Fitting a helical minibinder to TabA

One face of the toxin-antitoxin biofilm protein TabA from Verrucomicrobiota is a stretch of beta strands bordered by loops, where hydrophobic side chains lie among polar and charged ones. An 87-residue minibinder is modelled across this surface. The structures and outcomes described here all come from computer prediction, with nothing measured at the bench.

Target sequence: MIHGKLNTPESHAFLLDNPAWKLAFDWLHTVTPATPLGITQLQGEDIYVNVMTYQTLPAEQCRYETHRKYVDLQYTITGAEMIDWLDRSELLPDGGFDEAKDLQFYQPVPTLSRVHMLPGCFAIFYPTDAHRPKVSDTRHGEVFKLVVKMNLKLVS

Starting binder: GRSSSSSSRMERQALEQQLENNAQSLFVLLRRILARRRRRQAKKGSKAGKYYASSSSADEEADEQDYRRFRRVLPQFIELLRKYRKA

Here is the predicted structure of the unmutated complex.
């Protein structure tokens, strides 16, 4: 798991020798609060973006998840959330893997590690990084954000 | 739907996620508003409630924010439903 800021180059410069990461981070510099909701393909199905907004919730109403095909590059545009993190090995699956959504949920555990996703912050979650998004930081009720989905074959 | 069938699948999945997010937002916003009302009504029925009625300016601002968000999200949800029905 990597947590950084778009305007702090040291937080992600080491990734930029990879053309896939460079494409994603270059695109992130074009993002504004006027960025439209929905899907944008940066490189077919190998690299795409989903722009979204939602209300934040107490942690006990949120779920840990992992993905197998894609790596998440999550970025906060406005508002804020907490994204809770654990290594996947610390969690028990809750139901089966959903291949269509590339999604595995996990049984709940108490909060141990949190990433505060303020505007301009990014976080990278690999398949071993279980993450629980949508969690309230008690100060913001809403977040406007995106997830860049990076096919693991391009960034592993 | 030809070579675009995978693009249509991605677009439909994104629309479903947007619908789910909007539905959850409406539900969460309503629950927050109702919870504050119930808390105010409980305080109103006690001496402490009468004493604190004027000191709940934070609750009034939070209600106004959540109501404004609800007014924004509701028409978006209706429009997303119309798009989903056509897809």
């Amino acid at each position: 798991m990597i947590h950084g800021k778009l305007n702090t180059p040291e937080s992600h410069a080491f990734l930029l020798d990879n053309p896939a990461w460079k494409l994603a981070f270059d695109w992130l510099h074009t993002v504004t609060p006027a960025t439209p909701l929905g899907i944008t393909q940066l490189q077919g199905e190998d690299i795409y973006v989903n722009v979204m907004t939602y209300q934040t919730l107490p942690a006990e109403q949120c779920r840990y998840e992992t993905h197998r095909k894609y790596v998440d590059l999550q970025y906060t545009i406005t508002g804020a959330e907490m994204i809770d993190w654990l290594d996947r090995s610390e969690l028990l699956p809750d139901g089966g893997f959903d291949e269509a959504k590339d999604l595995q949920f996990y049984q709940p555990v108490p909060t141990l590690s949190r990433v505060h996703m303020l505007p301009g912050c990014f976080a990278i979650f690999y398949p071993t990084d279980a993450h629980r998004p949508k969690v309230s930081d008690t100060r913001h009720g809403e977040v406007f954000k995106l997830v860049v989905k990076m096919n693991l074959k391009l960034v592993s | 739907g030809r070579s675009s069938s995978s693009s249509s699948r991605m677009e439909r999945q994104a629309l479903e996620q947007q619908l789910e997010n909007n539905a959850q937002s409406l539900f969460v916003l309503l629950r927050r508003i109702l919870a504050r009302r119930r808390r105010r009504q409980a305080k109103k029925g006690s001496k402490a409630g009468k004493y604190y009625a004027s000191s709940s300016s934070a609750d009034e601002e939070a209600d106004e924010q959540d109501y404004r968000r609800f007014r924004r999200v509701l028409p978006q949800f209706i429009e997303l439903l119309r798009k989903y029905r056509k897809a």

The binder's first helix runs along the site, from M10 against TabA's E45 and Y48 to R32, which hydrogen bonds to TabA's Q55. Its third helix brings R69 and R72 to TabA's E142. Each mutant is built from and compared with the baseline, the best design so far. All changes are in the binder, and in its first helix unless noted.

The first mutant combines S6->R, Q18->L, L29->H and, in the third helix, R69->N. S6 hydrogen bonds to target E45, Q18 grazes target L37, G38 and V51, L29 rests on target Q55, and R69 lies against target G141 and E142. Computed binding is about level, so the baseline stays. The binder adopts a different pose, however, with L18 against TabA's H3, G4, K5 and T8. Similar outcomes can hide quite different interfaces.

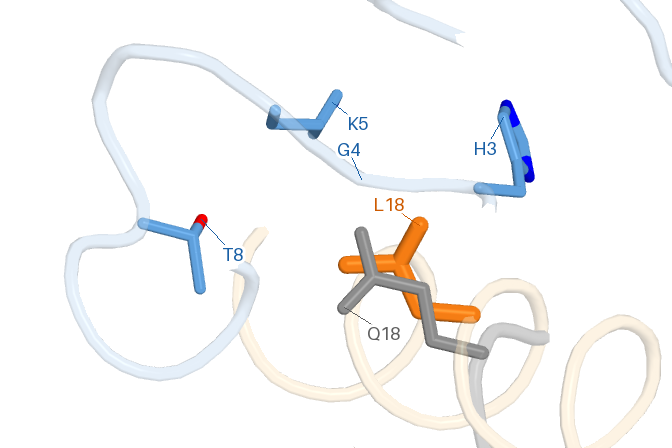
Q18->L near target H3, G4, K5 and T8, with the old binder laid onto the new pose, the old side chain gray, the new one orange and target residues blue. These views use one predicted model apiece and draw its polar contacts as dashes; the text goes by what most predictions agree on, which may be fewer bonds.

Next is Q24->E alone, at a glutamine that brushes TabA's K134. This mutant outperforms the start in silico and becomes the baseline. E24 forms a salt bridge with that lysine. Glutamate has nearly the shape of glutamine, so the gain probably comes from placing a negative charge within reach of a positive one.

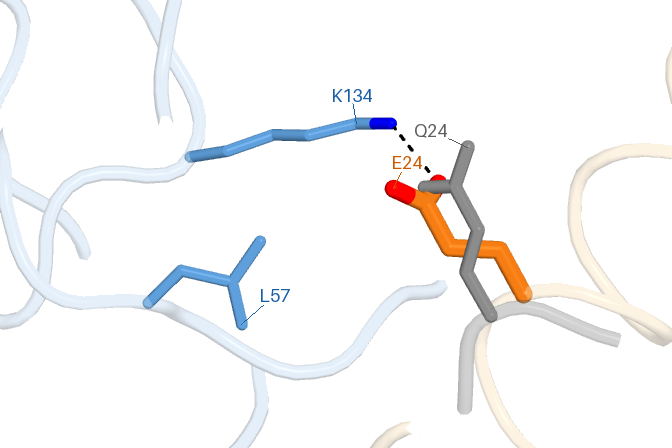
Q24->E with target L57 and K134.

Q13->L, N21->L, R32->Y and R69->H come together. Q13 lightly contacts target A100, N21 skims target M52 and T53, R32 hydrogen bonds to target Q55 and the G141 backbone, and R69 sits on target G141 and E142. The prediction is roughly a tie, and the baseline holds. In a shifted pose, L21 settles against TabA's Y54 and K134 and H69 bonds to TabA's Q55, while binder positions 28, 29 and 32 let go of that glutamine. The gains and losses seem to cancel.

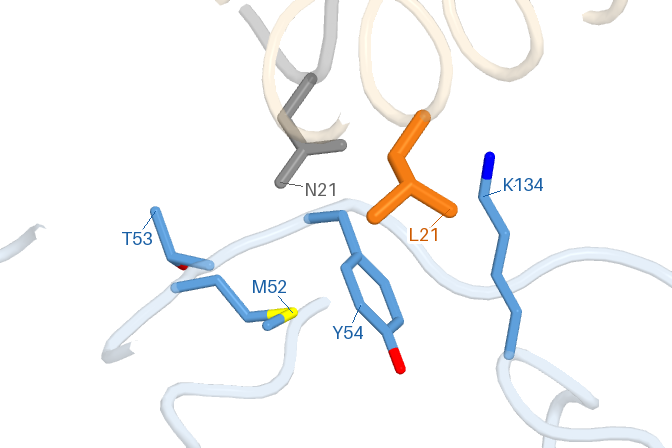
N21->L with target M52, T53, Y54 and K134.

Q17->E puts a charge on a side chain that hydrogen bonds to TabA's N50. Expected affinity hardly moves, and the change is not kept. E17 makes the same bond, and binder R69 gains a salt bridge with target E142. Both glutamine and glutamate can accept a hydrogen bond, which may be all this position needs.

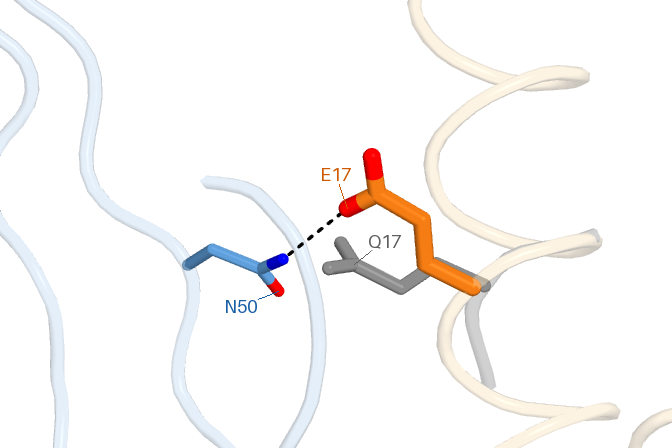
Q17->E with target N50.

S6->H, Q18->T and S25->T alter residues with only light contacts: S6 with target E45, Q18 with target L37 and G38, and S25 with target T53, Y54 and Q55. Computed binding goes down sharply, and the binder can no longer be placed reliably. The old contacts do little to explain this, though threonine branches close to the backbone and may fit these helical positions poorly.

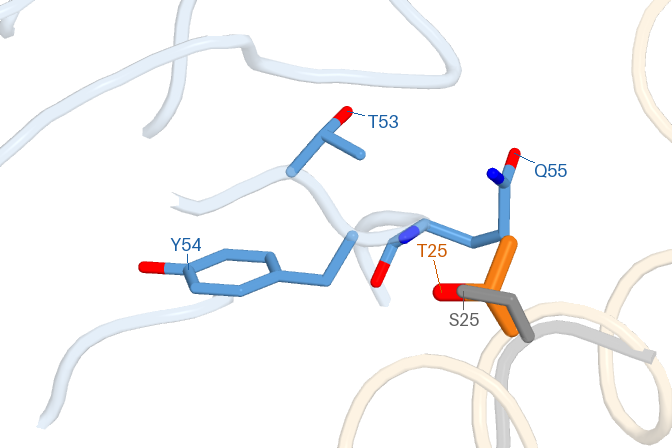
S25->T laid onto the earlier design's pose, with target T53, Y54 and Q55.

Another mutant carries E20->M, E24->R and L29->F. E20 just reaches TabA's K101, E24 pairs with TabA's K134, and L29 leans on TabA's Q55. It comes out far behind in the prediction, without a trustworthy pose. Arginine at 24 would face a like charge, a plausible cause, but the other changes may share the blame.

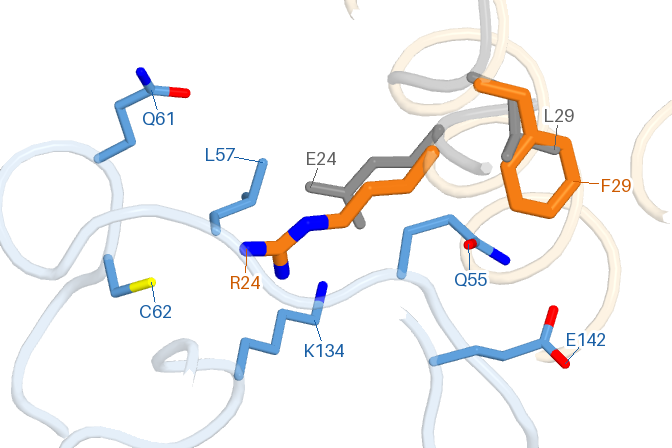
E24->R and L29->F laid onto the earlier design's pose, with target Q55, L57, Q61, C62, K134 and E142.

N21->D, S25->D, V28->P and R32->D rewrite the stretch along TabA's M52 to L57. N21 and S25 touch it lightly, V28 rests on target Q55 and L57, and R32 bonds to target Q55 and G141. The mutant underperforms badly in silico, and its placement is uncertain. Proline interrupts a helix's backbone hydrogen bonds and aspartate is a poor helix former, so the helix itself may suffer.

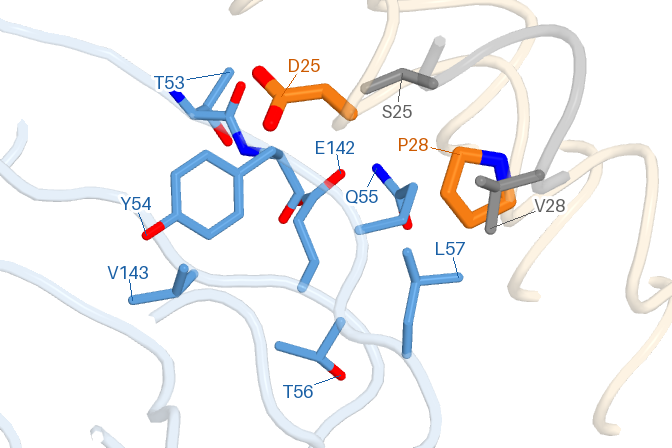
S25->D and V28->P laid onto the earlier design's pose, with target T53 through L57, E142 and V143.

Q17->T, E24->D and R32->Q shorten the side chains that bond to TabA's N50, K134 and Q55, respectively. The set is expected to reduce affinity greatly, and no dependable pose emerges. Aspartate preserves the charge at 24, so lost reach is one possible explanation, although no change is isolated.

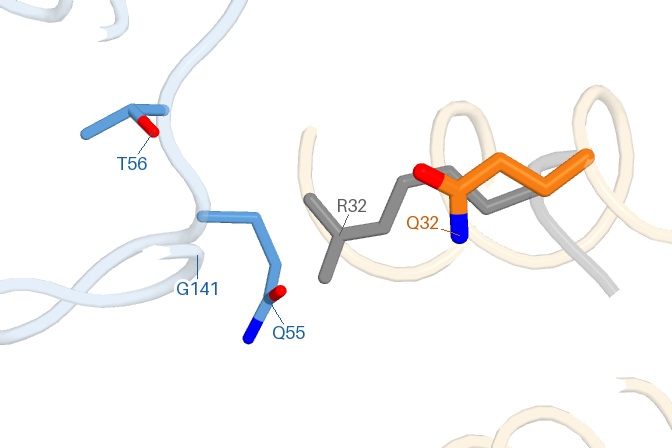
R32->Q with target Q55, T56 and G141.

L29->T replaces only the leucine lying against TabA's Q55. Computed binding goes down steeply, leaving the binder with no well-defined position. Here a single change is responsible. Threonine is shorter, more polar and less comfortable in a helix, so it may both cover the target glutamine less well and weaken the local structure.

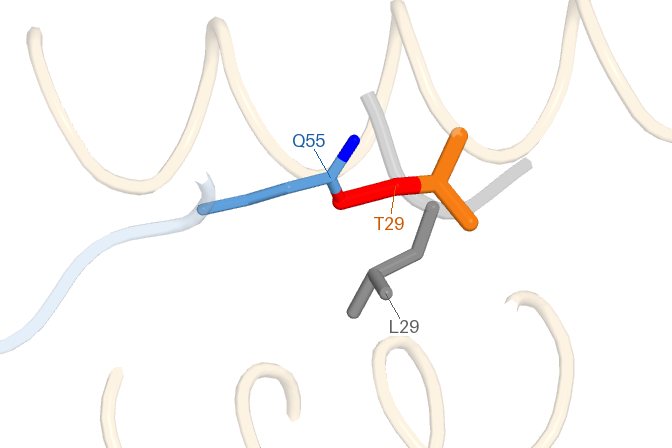
L29->T with target Q55.

M10->Q, Q13->I and R32->E involve both ends of the interface. M10 nestles among target Q41, E45 and Y48, Q13 grazes target A100, and R32 bonds to target Q55 and G141. This mutant comes out behind in the prediction, and its contacts cannot be read with confidence. A more polar residue at 10 and the loss of a hydrogen bond donor at 32 could each contribute.

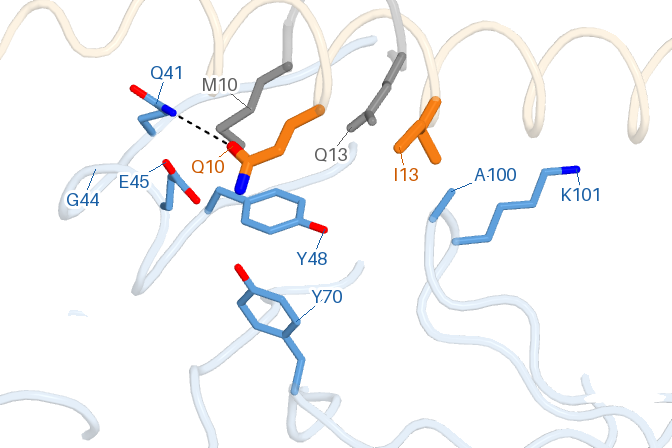
M10->Q and Q13->I with target Q41, G44, E45, Y48, Y70, A100 and K101.

Still on the Q24->E baseline, M10->L and Q13->M revisit the residues by TabA's Y48 and A100, joined by I78->R at a third-helix position with no lasting target contact. Computed binding goes up, and all three are carried forward. L10 sits against target Q41 and Y48, M13 brushes target Y48 and A100, and R78 stays off the interface. Leucine may suit the aromatic patch by being hydrophobic and less flexible than methionine, but the contacts differ too little to settle the cause.

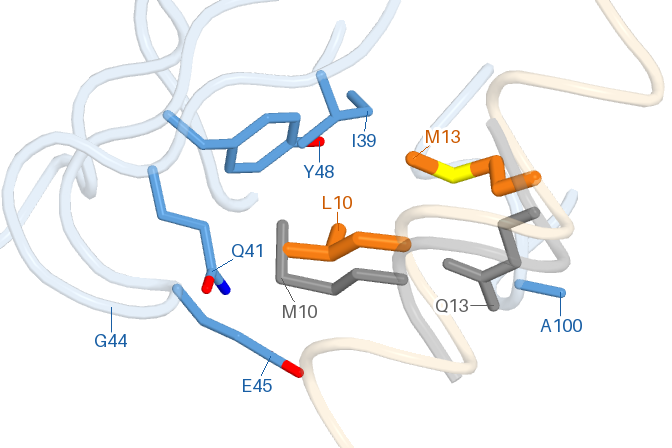
M10->L and Q13->M with target I39, Q41, G44, E45, Y48 and A100.

L10->Y then puts a ring in place of the leucine touching TabA's Q41 and Y48. It underperforms by a wide margin in silico. Y10 still contacts target I39 and Y48, so simply reaching the patch is not enough. The bulky, rigid side chain probably fits less well than leucine or methionine.

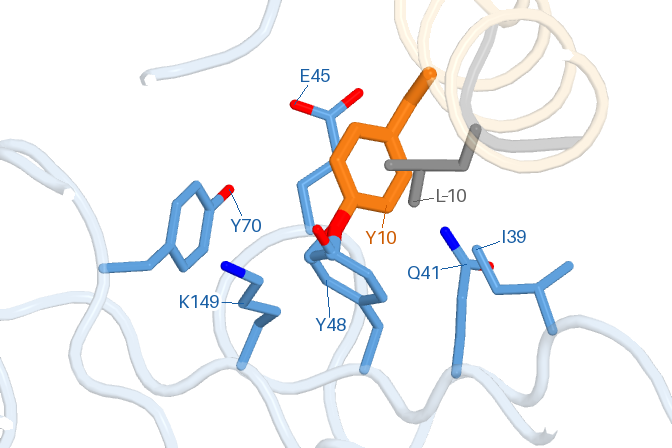
L10->Y with target I39, Q41, E45, Y48, Y70 and K149.

Q18->N arrives with R31->Q, R38->A and the third-helix change R68->A. Q18 loosely touches target L37, G38, N50 and V51, while none of these arginines consistently meets TabA. The combination is expected to enhance affinity and becomes the baseline. N18 hydrogen bonds to target N50 and the V51 backbone and lies against target M52. Nearby, binder N21 meets target Y54, and binder S25 bonds to the backbone of target Q55. The shorter amide may let the helix sit more snugly on the strand, though removing positive charge could also help.

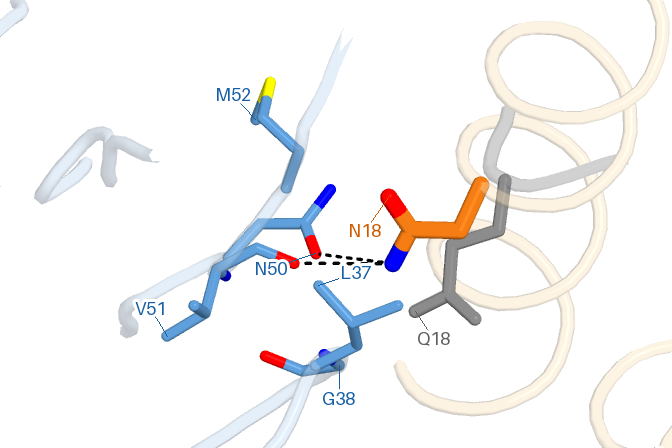
Q18->N with target L37, G38, N50, V51 and M52.

S6->P changes a serine now resting against TabA's E45. The mutant draws about even in the prediction, so serine stays. P6 keeps the contact, and proline is probably tolerated because the start of a helix has less need for a backbone hydrogen bond donor.

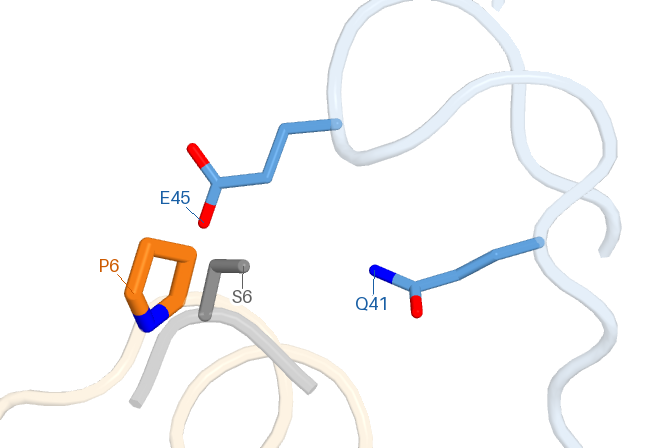
S6->P with target Q41 and E45.

Q17->E returns alongside R32->D and E79->D. Q17 bonds to target N50, R32 bonds to target Q55 and the backbones of T56 and G141, and E79, in the third helix, has no regular partner on TabA. Computed binding goes down. E17 keeps its bond, but D32 loses touch with the target, and new hydrogen bonds from binder S6 and N21 do not make up the difference. Since Q17->E was neutral on an earlier baseline, R32->D is the likeliest cause.

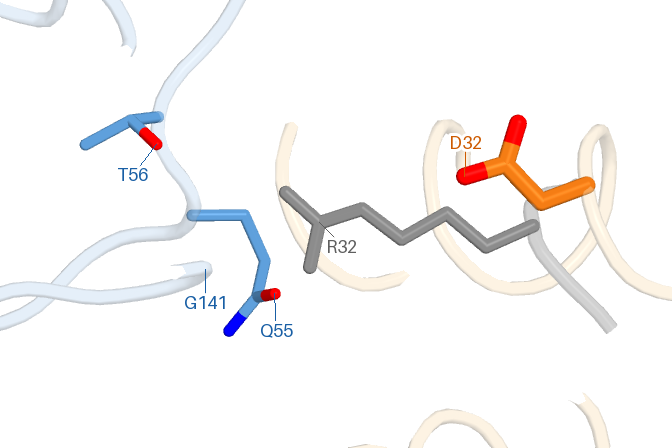
R32->D with target Q55, T56 and G141.

The next set is S6->Q, R9->K and V28->Y. S6 touches TabA's E45, R9 forms a salt bridge with it, and V28 lies on TabA's Q55 and L57. Predicted affinity is about the same, and the baseline stands. Y28 reaches target L57 and P58, binder E20 pairs with target K101, and binder N21 bonds to target K134. These gains appear to offset the loss of the salt bridge at position 9 and of R32's hydrogen bonds.

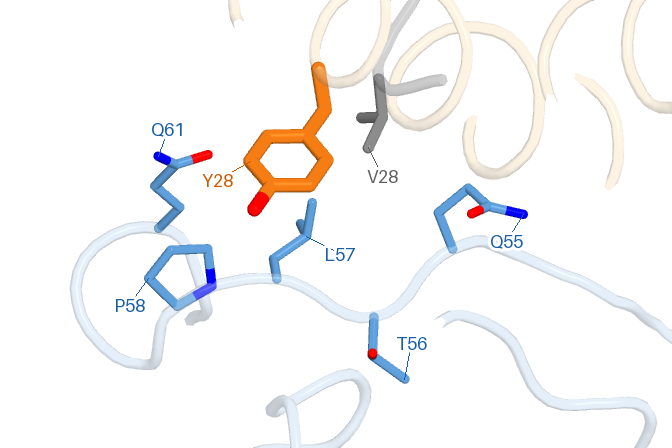
V28->Y with target Q55, T56, L57, P58 and Q61.

L10->F, L29->Y and Q76->R all add bulk. L10 fits among target I39, Q41, E45 and Y48, L29 covers target Q55, and Q76 reaches from the third helix to target L37. In the prediction this mutant comes out far behind, with its pose unresolved. That echoes the earlier trouble with rings at 10 and 29, though the separate effects are unknown.

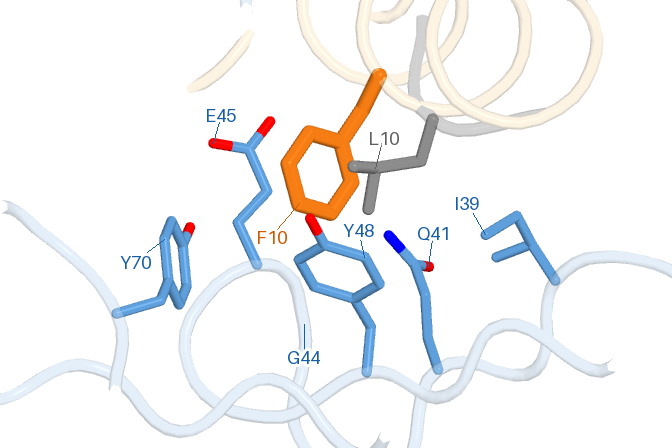
L10->F with target I39, Q41, G44, E45, Y48 and Y70.

A14->V is combined with A62->Y and K83->R, both in the third helix. A14 touches TabA's I39, and the other two make no persistent contact. The mutant outperforms the baseline in silico and replaces it. V14 spreads across target G38, I39, Y48 and N50, R83 hydrogen bonds to the backbone of target L37, and Y62 remains unengaged. Binder S6 and S7 gain bonds to target E45 and Q41, while N18 loses its bond to target V51. Valine plausibly fills space that alanine left open, although R83 may share the credit.

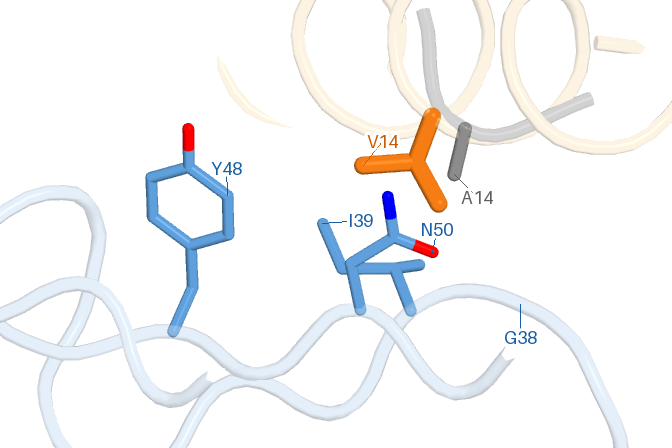
A14->V with target G38, I39, Y48 and N50.

That mutant is the best design overall and comes out far ahead of the start in the prediction. It carries M10->L, Q13->M, A14->V, Q18->N, Q24->E, R31->Q, R38->A, A62->Y, R68->A, I78->R and K83->R.

Final binder: GRSSSSSSRLERMVLEQNLENNAESLFVLLQRILARRARRQAKKGSKAGKYYASSSSADEEYDEQDYARFRRVLPQFRELLRRYRKA

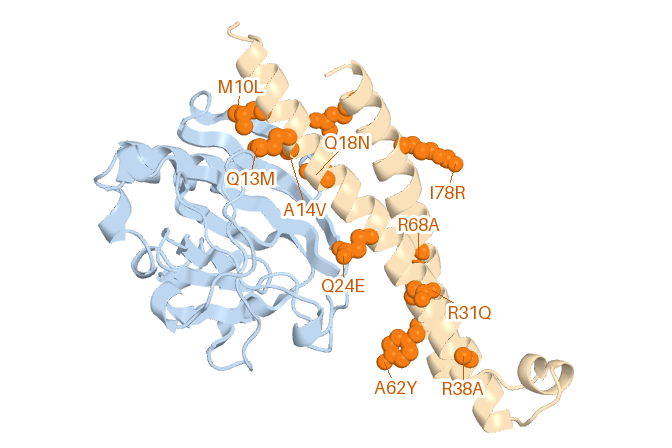
The final complex, with TabA pale blue, the binder pale orange and side chains that differ from the start as orange spheres.

Against this face of TabA, the predictions favor a helix whose chemistry tracks the surface beneath it. At one end they favor modest aliphatic side chains, L10 and V14, over target I39 and Y48. In the middle they favor hydrogen bonding groups, glutamine or glutamate at 17 and asparagine at 18, beside target N50, followed by glutamate at 24 opposite target K134, the only gain traced to a single change. At the far end, V28 and L29 cover target Q55, while the long R32 donates hydrogen bonds to it and to nearby backbone. The third helix adds R69 and R72 at target E142, and Q76, L80 and R83 around target L37.

The clearest things to avoid in the predictions are tyrosine at 10 and threonine at 29, each very costly alone. Evidence from combined changes also argues against an acid at 32, arginine or aspartate at 24, phenylalanine at 10, large aromatics at 29 and proline in mid-helix.